The target was a DUF397 domain-containing protein from Pseudonocardiaceae.

Target sequence: MSTPKRRAGWRKSTYSDQGNGCVEVDFTSDGVEIRHSKIPDSPVIRFTEAHWSLWLDEVINGDFTNSNGAVIVTTQPNAWTVHDPATAVTLVYDRSEWWSFERGVRDGEFDPKTAVTALS

Starting minibinder sequence: QSLLLAGLSPAERARRREAEANLRRQMKSMRRYARENPEDIEQPGSTVAIYFNTYYDIYQDYQPGITRDEFARLFRAQ

This is the structural model for those sequences.
Amino acid sequence: MSTPKRRAGWRKSTYSDQGNGCVEVDFTSDGVEIRHSKIPDSPVIRFTEAHWSLWLDEVINGDFTNSNGAVIVTTQPNAWTVHDPATAVTLVYDRSEWWSFERGVRDGEFDPKTAVTALS
Amino acid sequence: QSLLLAGLSPAERARRREAEANLRRQMKSMRRYARENPEDIEQPGSTVAIYFNTYYDIYQDYQPGITRDEFARLFRAQ
């Protein structure tokens, strides 16, 4: 008997400004999902836990080798484009949205082991 | 167009069709965003403009040679 996918719940970096868009992250029983908080019916990019960990290393380094297995990030001065080539799902974040996410990543806010506290 | 599909397995062709459909759904979401945030479209570098240009660039992989005018019509039709 299959069980429904469990979700910890969409969360955002503690560095995110309340009035702006942001990266939202949800930890599920199958892996990790991201979306854009300000886009209606935002498309969702999905990562396995292993791909997520590799991608977070790229986020912290800021030098996107795009060898994480899931997404291609391209950067411009005020745009971080996160593209899933398998599905063509594409999310674009501005500098403040990205910086808040990156800061949260550096603090471990999006590590799978620490992700469940926001729902409790 | 057909040359882009040459040599692809049935599963690969299906994934490519679904990816194109995802792009169209994303255009629809962005059109809704634009309706709900009309002041955003009045500025250079707006969210709508950034996403439009991004989707246009990506859509070249699915319909090579589509012009910006043709894409704008496609975008508005979603």

All structures and effects on binding described here were computed predictions, not measurements.

The first step combined S29W and R32W in the binder's first helix. Ser29 had hydrogen-bonded to the backbone of target Pro40 and Asp41, while Arg32 lay against Pro40 and formed a salt bridge with Asp41. The complex was predicted to form far less readily. No reliable pose emerged. Bulky rings may have crowded this target loop, although neither mutation was tested alone.

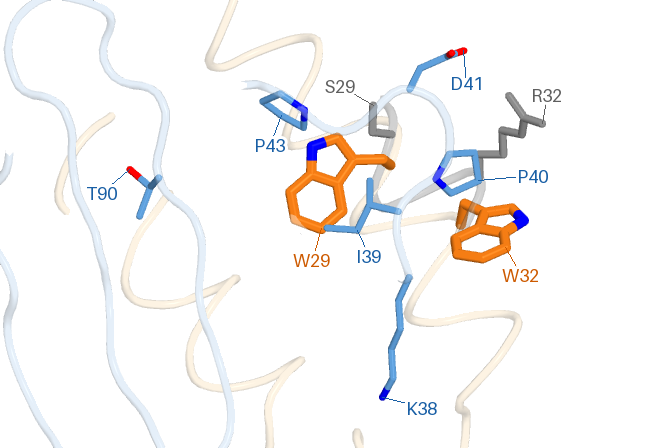
S29W and R32W near target Pro40 and Asp41, with old side chains in gray, new ones in orange and target residues in blue. Here and below, any dashes link polar atoms that lie close in one sampled model; only those that persist from model to model count as bonds in the text.

Next, S29I alone replaced the same hydrogen-bonding serine. With it in place, predicted binding rose. Ile29 packed against target Pro43, and binder Met30 gained contact with target Ile39, suggesting that nonpolar packing outweighed the lost hydrogen bonding. S29I was carried forward.

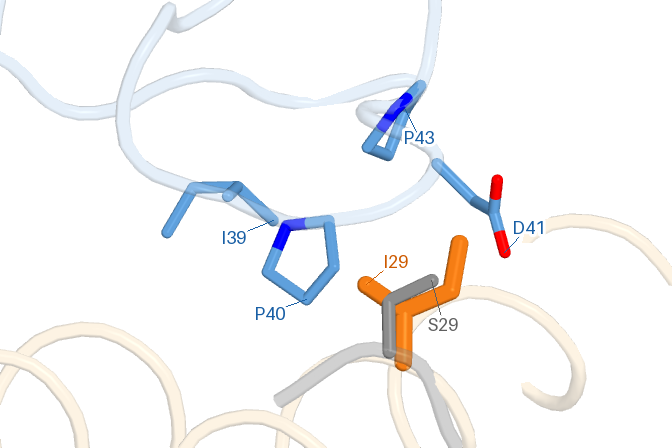
S29I with target Ile39, Pro40, Asp41 and Pro43.

I29L exchanged that isoleucine, which rested on target Pro43, for its isomer. The modelled interaction suffered. Leu29 touched target Asp41 and Pro43, but binder Met30 and Arg32 lost their packing on target Ile39 and Pro40, respectively. Branching farther from the backbone probably fitted this loop less well.

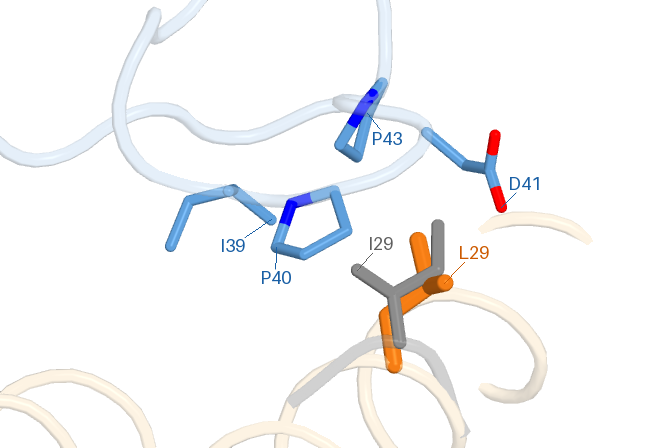
I29L with target Ile39, Pro40, Asp41 and Pro43.

The next step paired Q26W with Y51F. Binder Gln26 had packed on target Pro43 and Val89 and hydrogen-bonded to the backbone of Ala88 and Thr90. Tyr51, in the second helix, had packed on target Leu91 and Val92 and hydrogen-bonded to the Val92 backbone. Carrying both mutations, the binder was predicted to bind far worse than the running best. It could not be placed with confidence. Lost hydrogen bonds to the target strand or tryptophan's bulk could have been responsible.

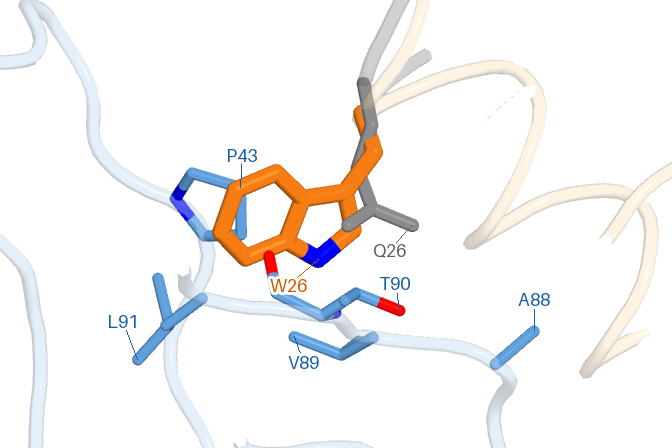
Q26W, laid onto the earlier pose, with target Pro43 and Ala88 through Leu91.

I50L and Y55F were made together in the second helix, where Ile50 packed on target Val92 and Tyr55 grazed target Thr90. The complex was expected to form more readily. Leu50 reached target Asp94 as well as Val92, while Phe55 remained peripheral. Binder Tyr51 gained packing on target His36, and binder Thr54 packed against and hydrogen-bonded to target Thr81. The helix apparently sat better against the strands, though neither mutation could be credited individually. Both were retained.

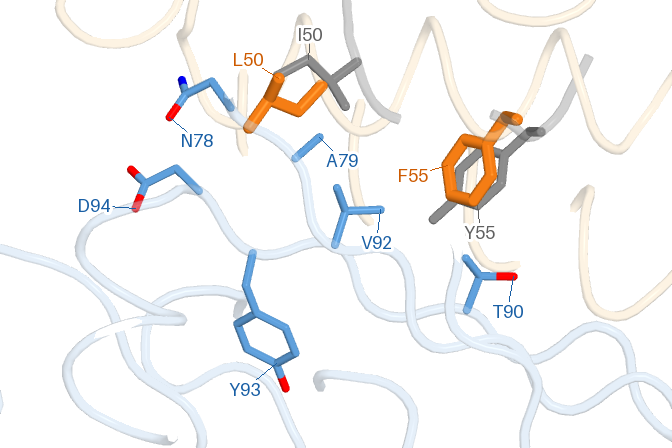
I50L and Y55F with target Ala79, Thr90, Val92 and Asp94.

Y33E and T47Q altered binder residues that both contacted target Lys38. Tyr33 had covered Lys38, Ile39 and Pro40, and Thr47 had packed on and hydrogen-bonded to Lys38. With these mutations, computed binding fell sharply. In a different pose, Glu33 formed a salt bridge with Lys38 but approached the like-charged target Asp94, and Gln47 only brushed target Asn78. The new charge pair seemed a poor substitute for the original packing.

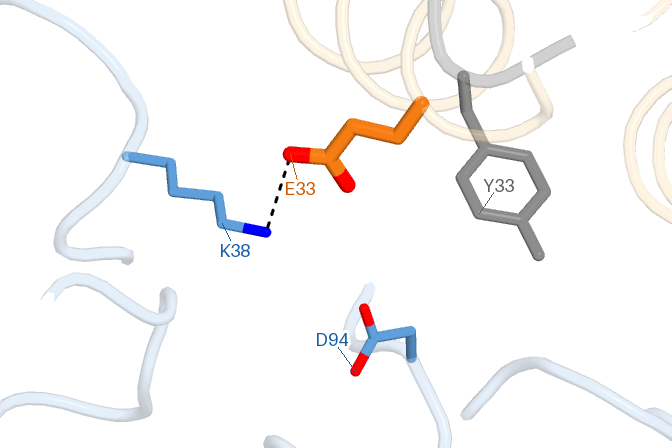
Y33E with target Lys38 and Asp94, the old binder laid onto the new pose.

A19E and E36D followed in the first helix, where Ala19 rested on target Thr87 and Glu36 skimmed target Pro40. The predicted interaction suffered. Glu19 packed on target Ala88 instead, and Asp36 made no persistent contact. Although binder Tyr51 gained target Ile39, packing was lost between binder Tyr33, Thr47 and Ile58 and target Pro40, Lys38 and His83, respectively. A larger, charged residue at position 19 may have shifted the binder, but its effect was not isolated.

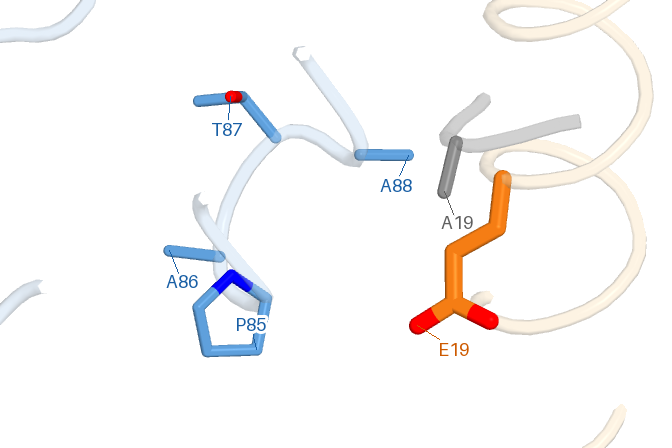
A19E with target Pro85 through Ala88.

L23F enlarged a first-helix leucine that only lightly touched target Ala88 and Thr90. This variant was predicted to bind worse than the running best. Phe23 found no stable contact. Binder Tyr51 again gained target Ile39, while Thr47 and Ile58 lost their packing on target Lys38 and His83. The ring perhaps disturbed how the helices sat together.

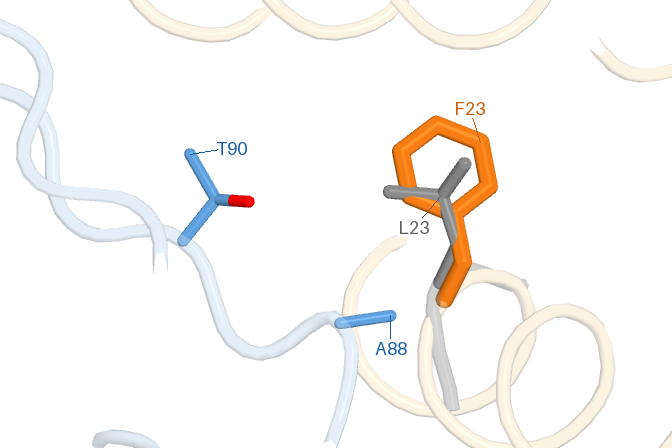
L23F with target Ala88 and Thr90.

T54A trimmed a second-helix threonine that hydrogen-bonded to target Thr81 and packed on Thr81 and Val92. The modelled complex formed more readily. Ala54 kept only the packing on Thr81, so the contacts did not explain the gain. Alanine's stronger preference for helices may have contributed. T54A joined the running best.

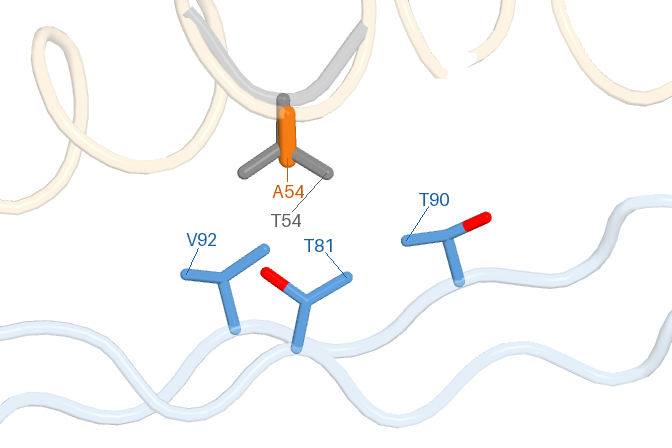
T54A with target Thr81, Thr90 and Val92.

M30Q put an amide in place of the first-helix methionine lying against target Ile39. Predicted binding fell steeply. Gln30 still touched Ile39 and hydrogen-bonded to the target Thr90 backbone, and the second helix gained packing on Thr90 and Val92. However, binder Ala19 and Ile29 lost target Thr87 and Pro43, and the salt bridge from Arg32 to target Asp41 disappeared. A polar group in this nonpolar spot plausibly displaced the first helix.

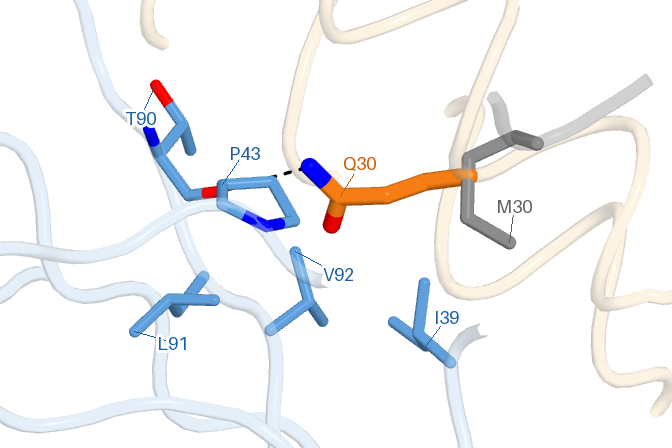
M30Q with target Ile39, Pro43 and Thr90 through Val92.

Y51R replaced the binder tyrosine that packed on target His36, Leu91 and Val92 and hydrogen-bonded to the Val92 backbone. The computed interaction suffered. Arg51 kept the Val92 contacts and hydrogen-bonded to His36, and binder Phe55 settled on target Thr90, but packing on His36 and Leu91 was lost. The site appeared to prefer an aromatic ring to a flexible, charged chain.

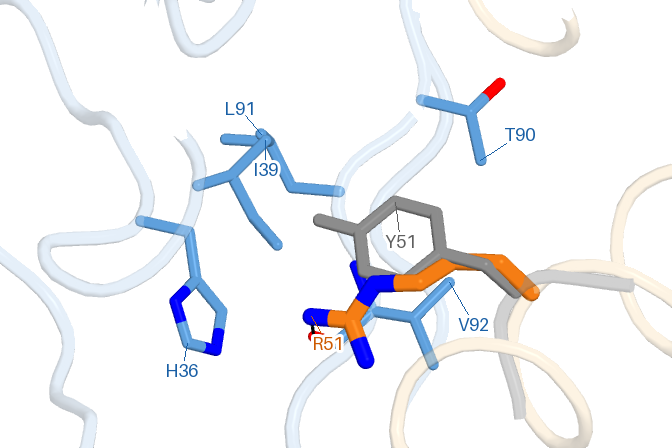
Y51R with target His36, Leu91 and Val92.

N22W changed a first-helix asparagine that hydrogen-bonded to the backbone of target Thr87. The binder was expected to bind far worse than the running best. Trp22 packed on target Ala88 and Val89, and binder Arg32 and Tyr51 gained packing elsewhere. Yet binder Ala19 left Thr87, and Gln26 lost its Ala88 hydrogen bond and Val89 packing. The indole probably pushed these neighbors away from the target.

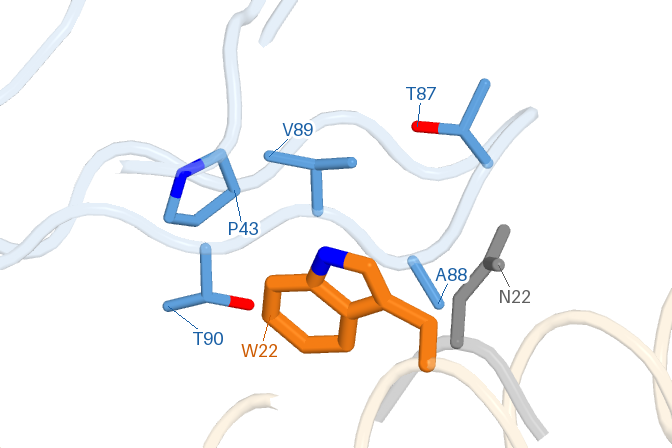
N22W with target Pro43 and Thr87 through Thr90.

A14R added a positive charge at a first-helix position with no lasting target contact. The complex was predicted to form about as readily. Arg14 likewise stayed clear of the target, presumably explaining the indifference, and the mutation was not kept.

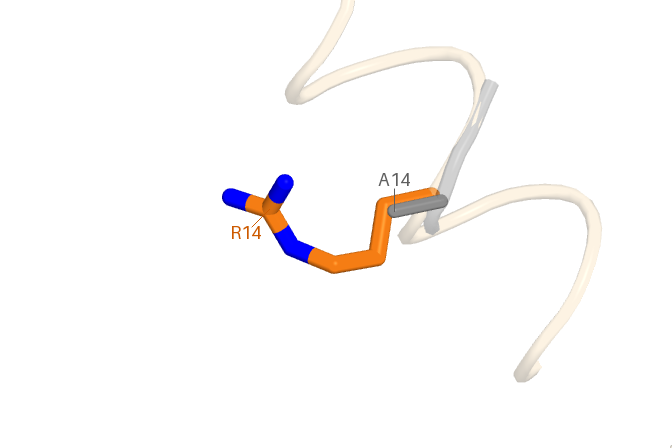
A14R, with no target residue close enough to be drawn.

S2R changed a loop serine near the binder's N-terminus, also out of contact with the target. Modelled binding stayed roughly level. Arg2 found no partner, probably being too distant, and the running best was unchanged.

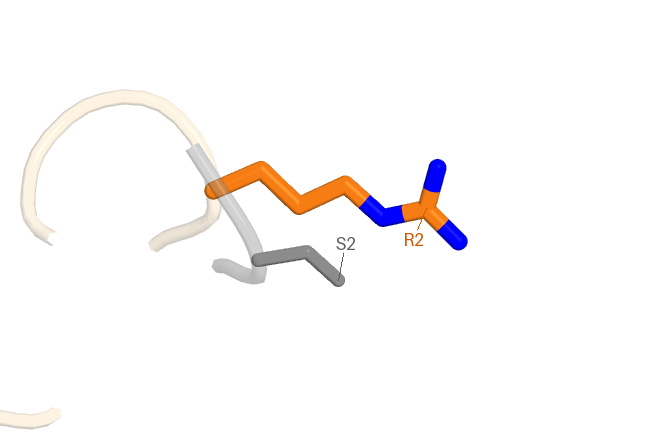
S2R, with no target residue within drawing range.

E36G and D40S removed acidic side chains from the binder. Glu36 had grazed target Pro40, and Asp40, in the loop between the helices, had formed a salt bridge with target Lys38. The predicted interaction was essentially unaffected. Neither new residue held a target contact, suggesting that this salt bridge contributed little. The pair was not adopted.

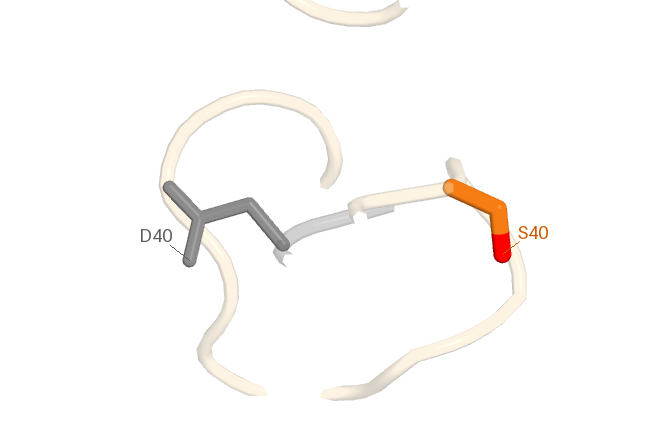
D40S, the old binder laid onto the new pose, with no target residue close enough to be drawn.

L23P placed proline in the first helix, replacing the leucine that brushed target Ala88 and Thr90. Carrying it, the binder was predicted to bind far worse than the running best. Pro23 packed on Ala88, but binder Gln26 lost its hydrogen bond to that residue's backbone. Proline, lacking a backbone NH, likely distorted the helix.

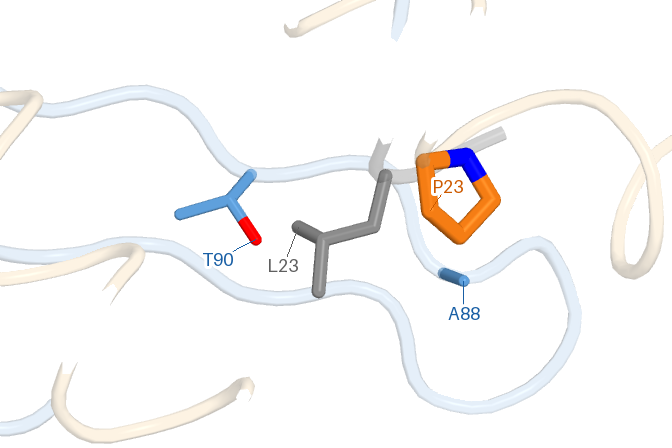
L23P with target Ala88 and Thr90.

The best design overall carried S29I, I50L, Y55F and T54A. It was predicted to bind far better than the starting design, with a confidently modelled interface.

Final sequence: QSLLLAGLSPAERARRREAEANLRRQMKIMRRYARENPEDIEQPGSTVALYFNAFYDIYQDYQPGITRDEFARLFRAQ

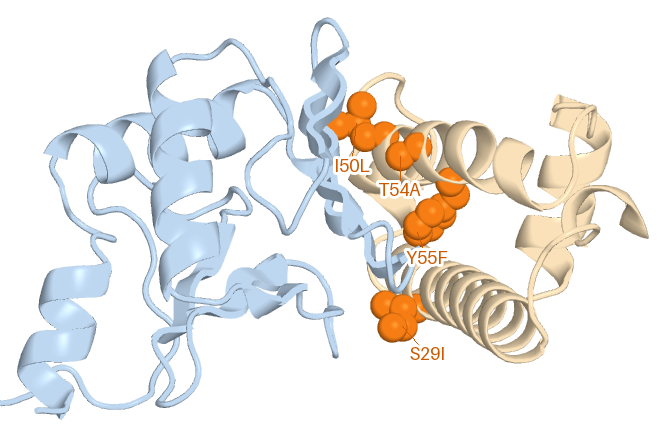
The final complex, with the target in pale blue, the binder in pale orange and side chains differing from the start as orange spheres.

Overall, the predictions favored modestly sized amides at binder positions 22 and 26, hydrogen-bonding to the target backbone at Thr87, Ala88 and Thr90, with a small Ala19 and an aliphatic Leu23 nearby. Around target Lys38 through Pro43, they favored nonpolar packing from Ile29, Met30 and the Tyr33 ring, alongside Arg32 paired with target Asp41 and Thr47 against target Lys38. On the target's strands, the preferred arrangement placed Tyr51 against His36, Leu91 and Val92, Leu50 against Ala79 and Asp94, a small Ala54 against Thr81, and Ile58 against His83 and Thr90. Several of these preferences rested only on paired mutations, and Ile58 was never varied.

The predictions argued against bulky aromatics along the first helix's binding face, proline within that helix, and polar or charged replacements for binder Met30 and Tyr51. Charge changes away from the interface or at its rim made little difference, and new contacts did not help when established ones were displaced.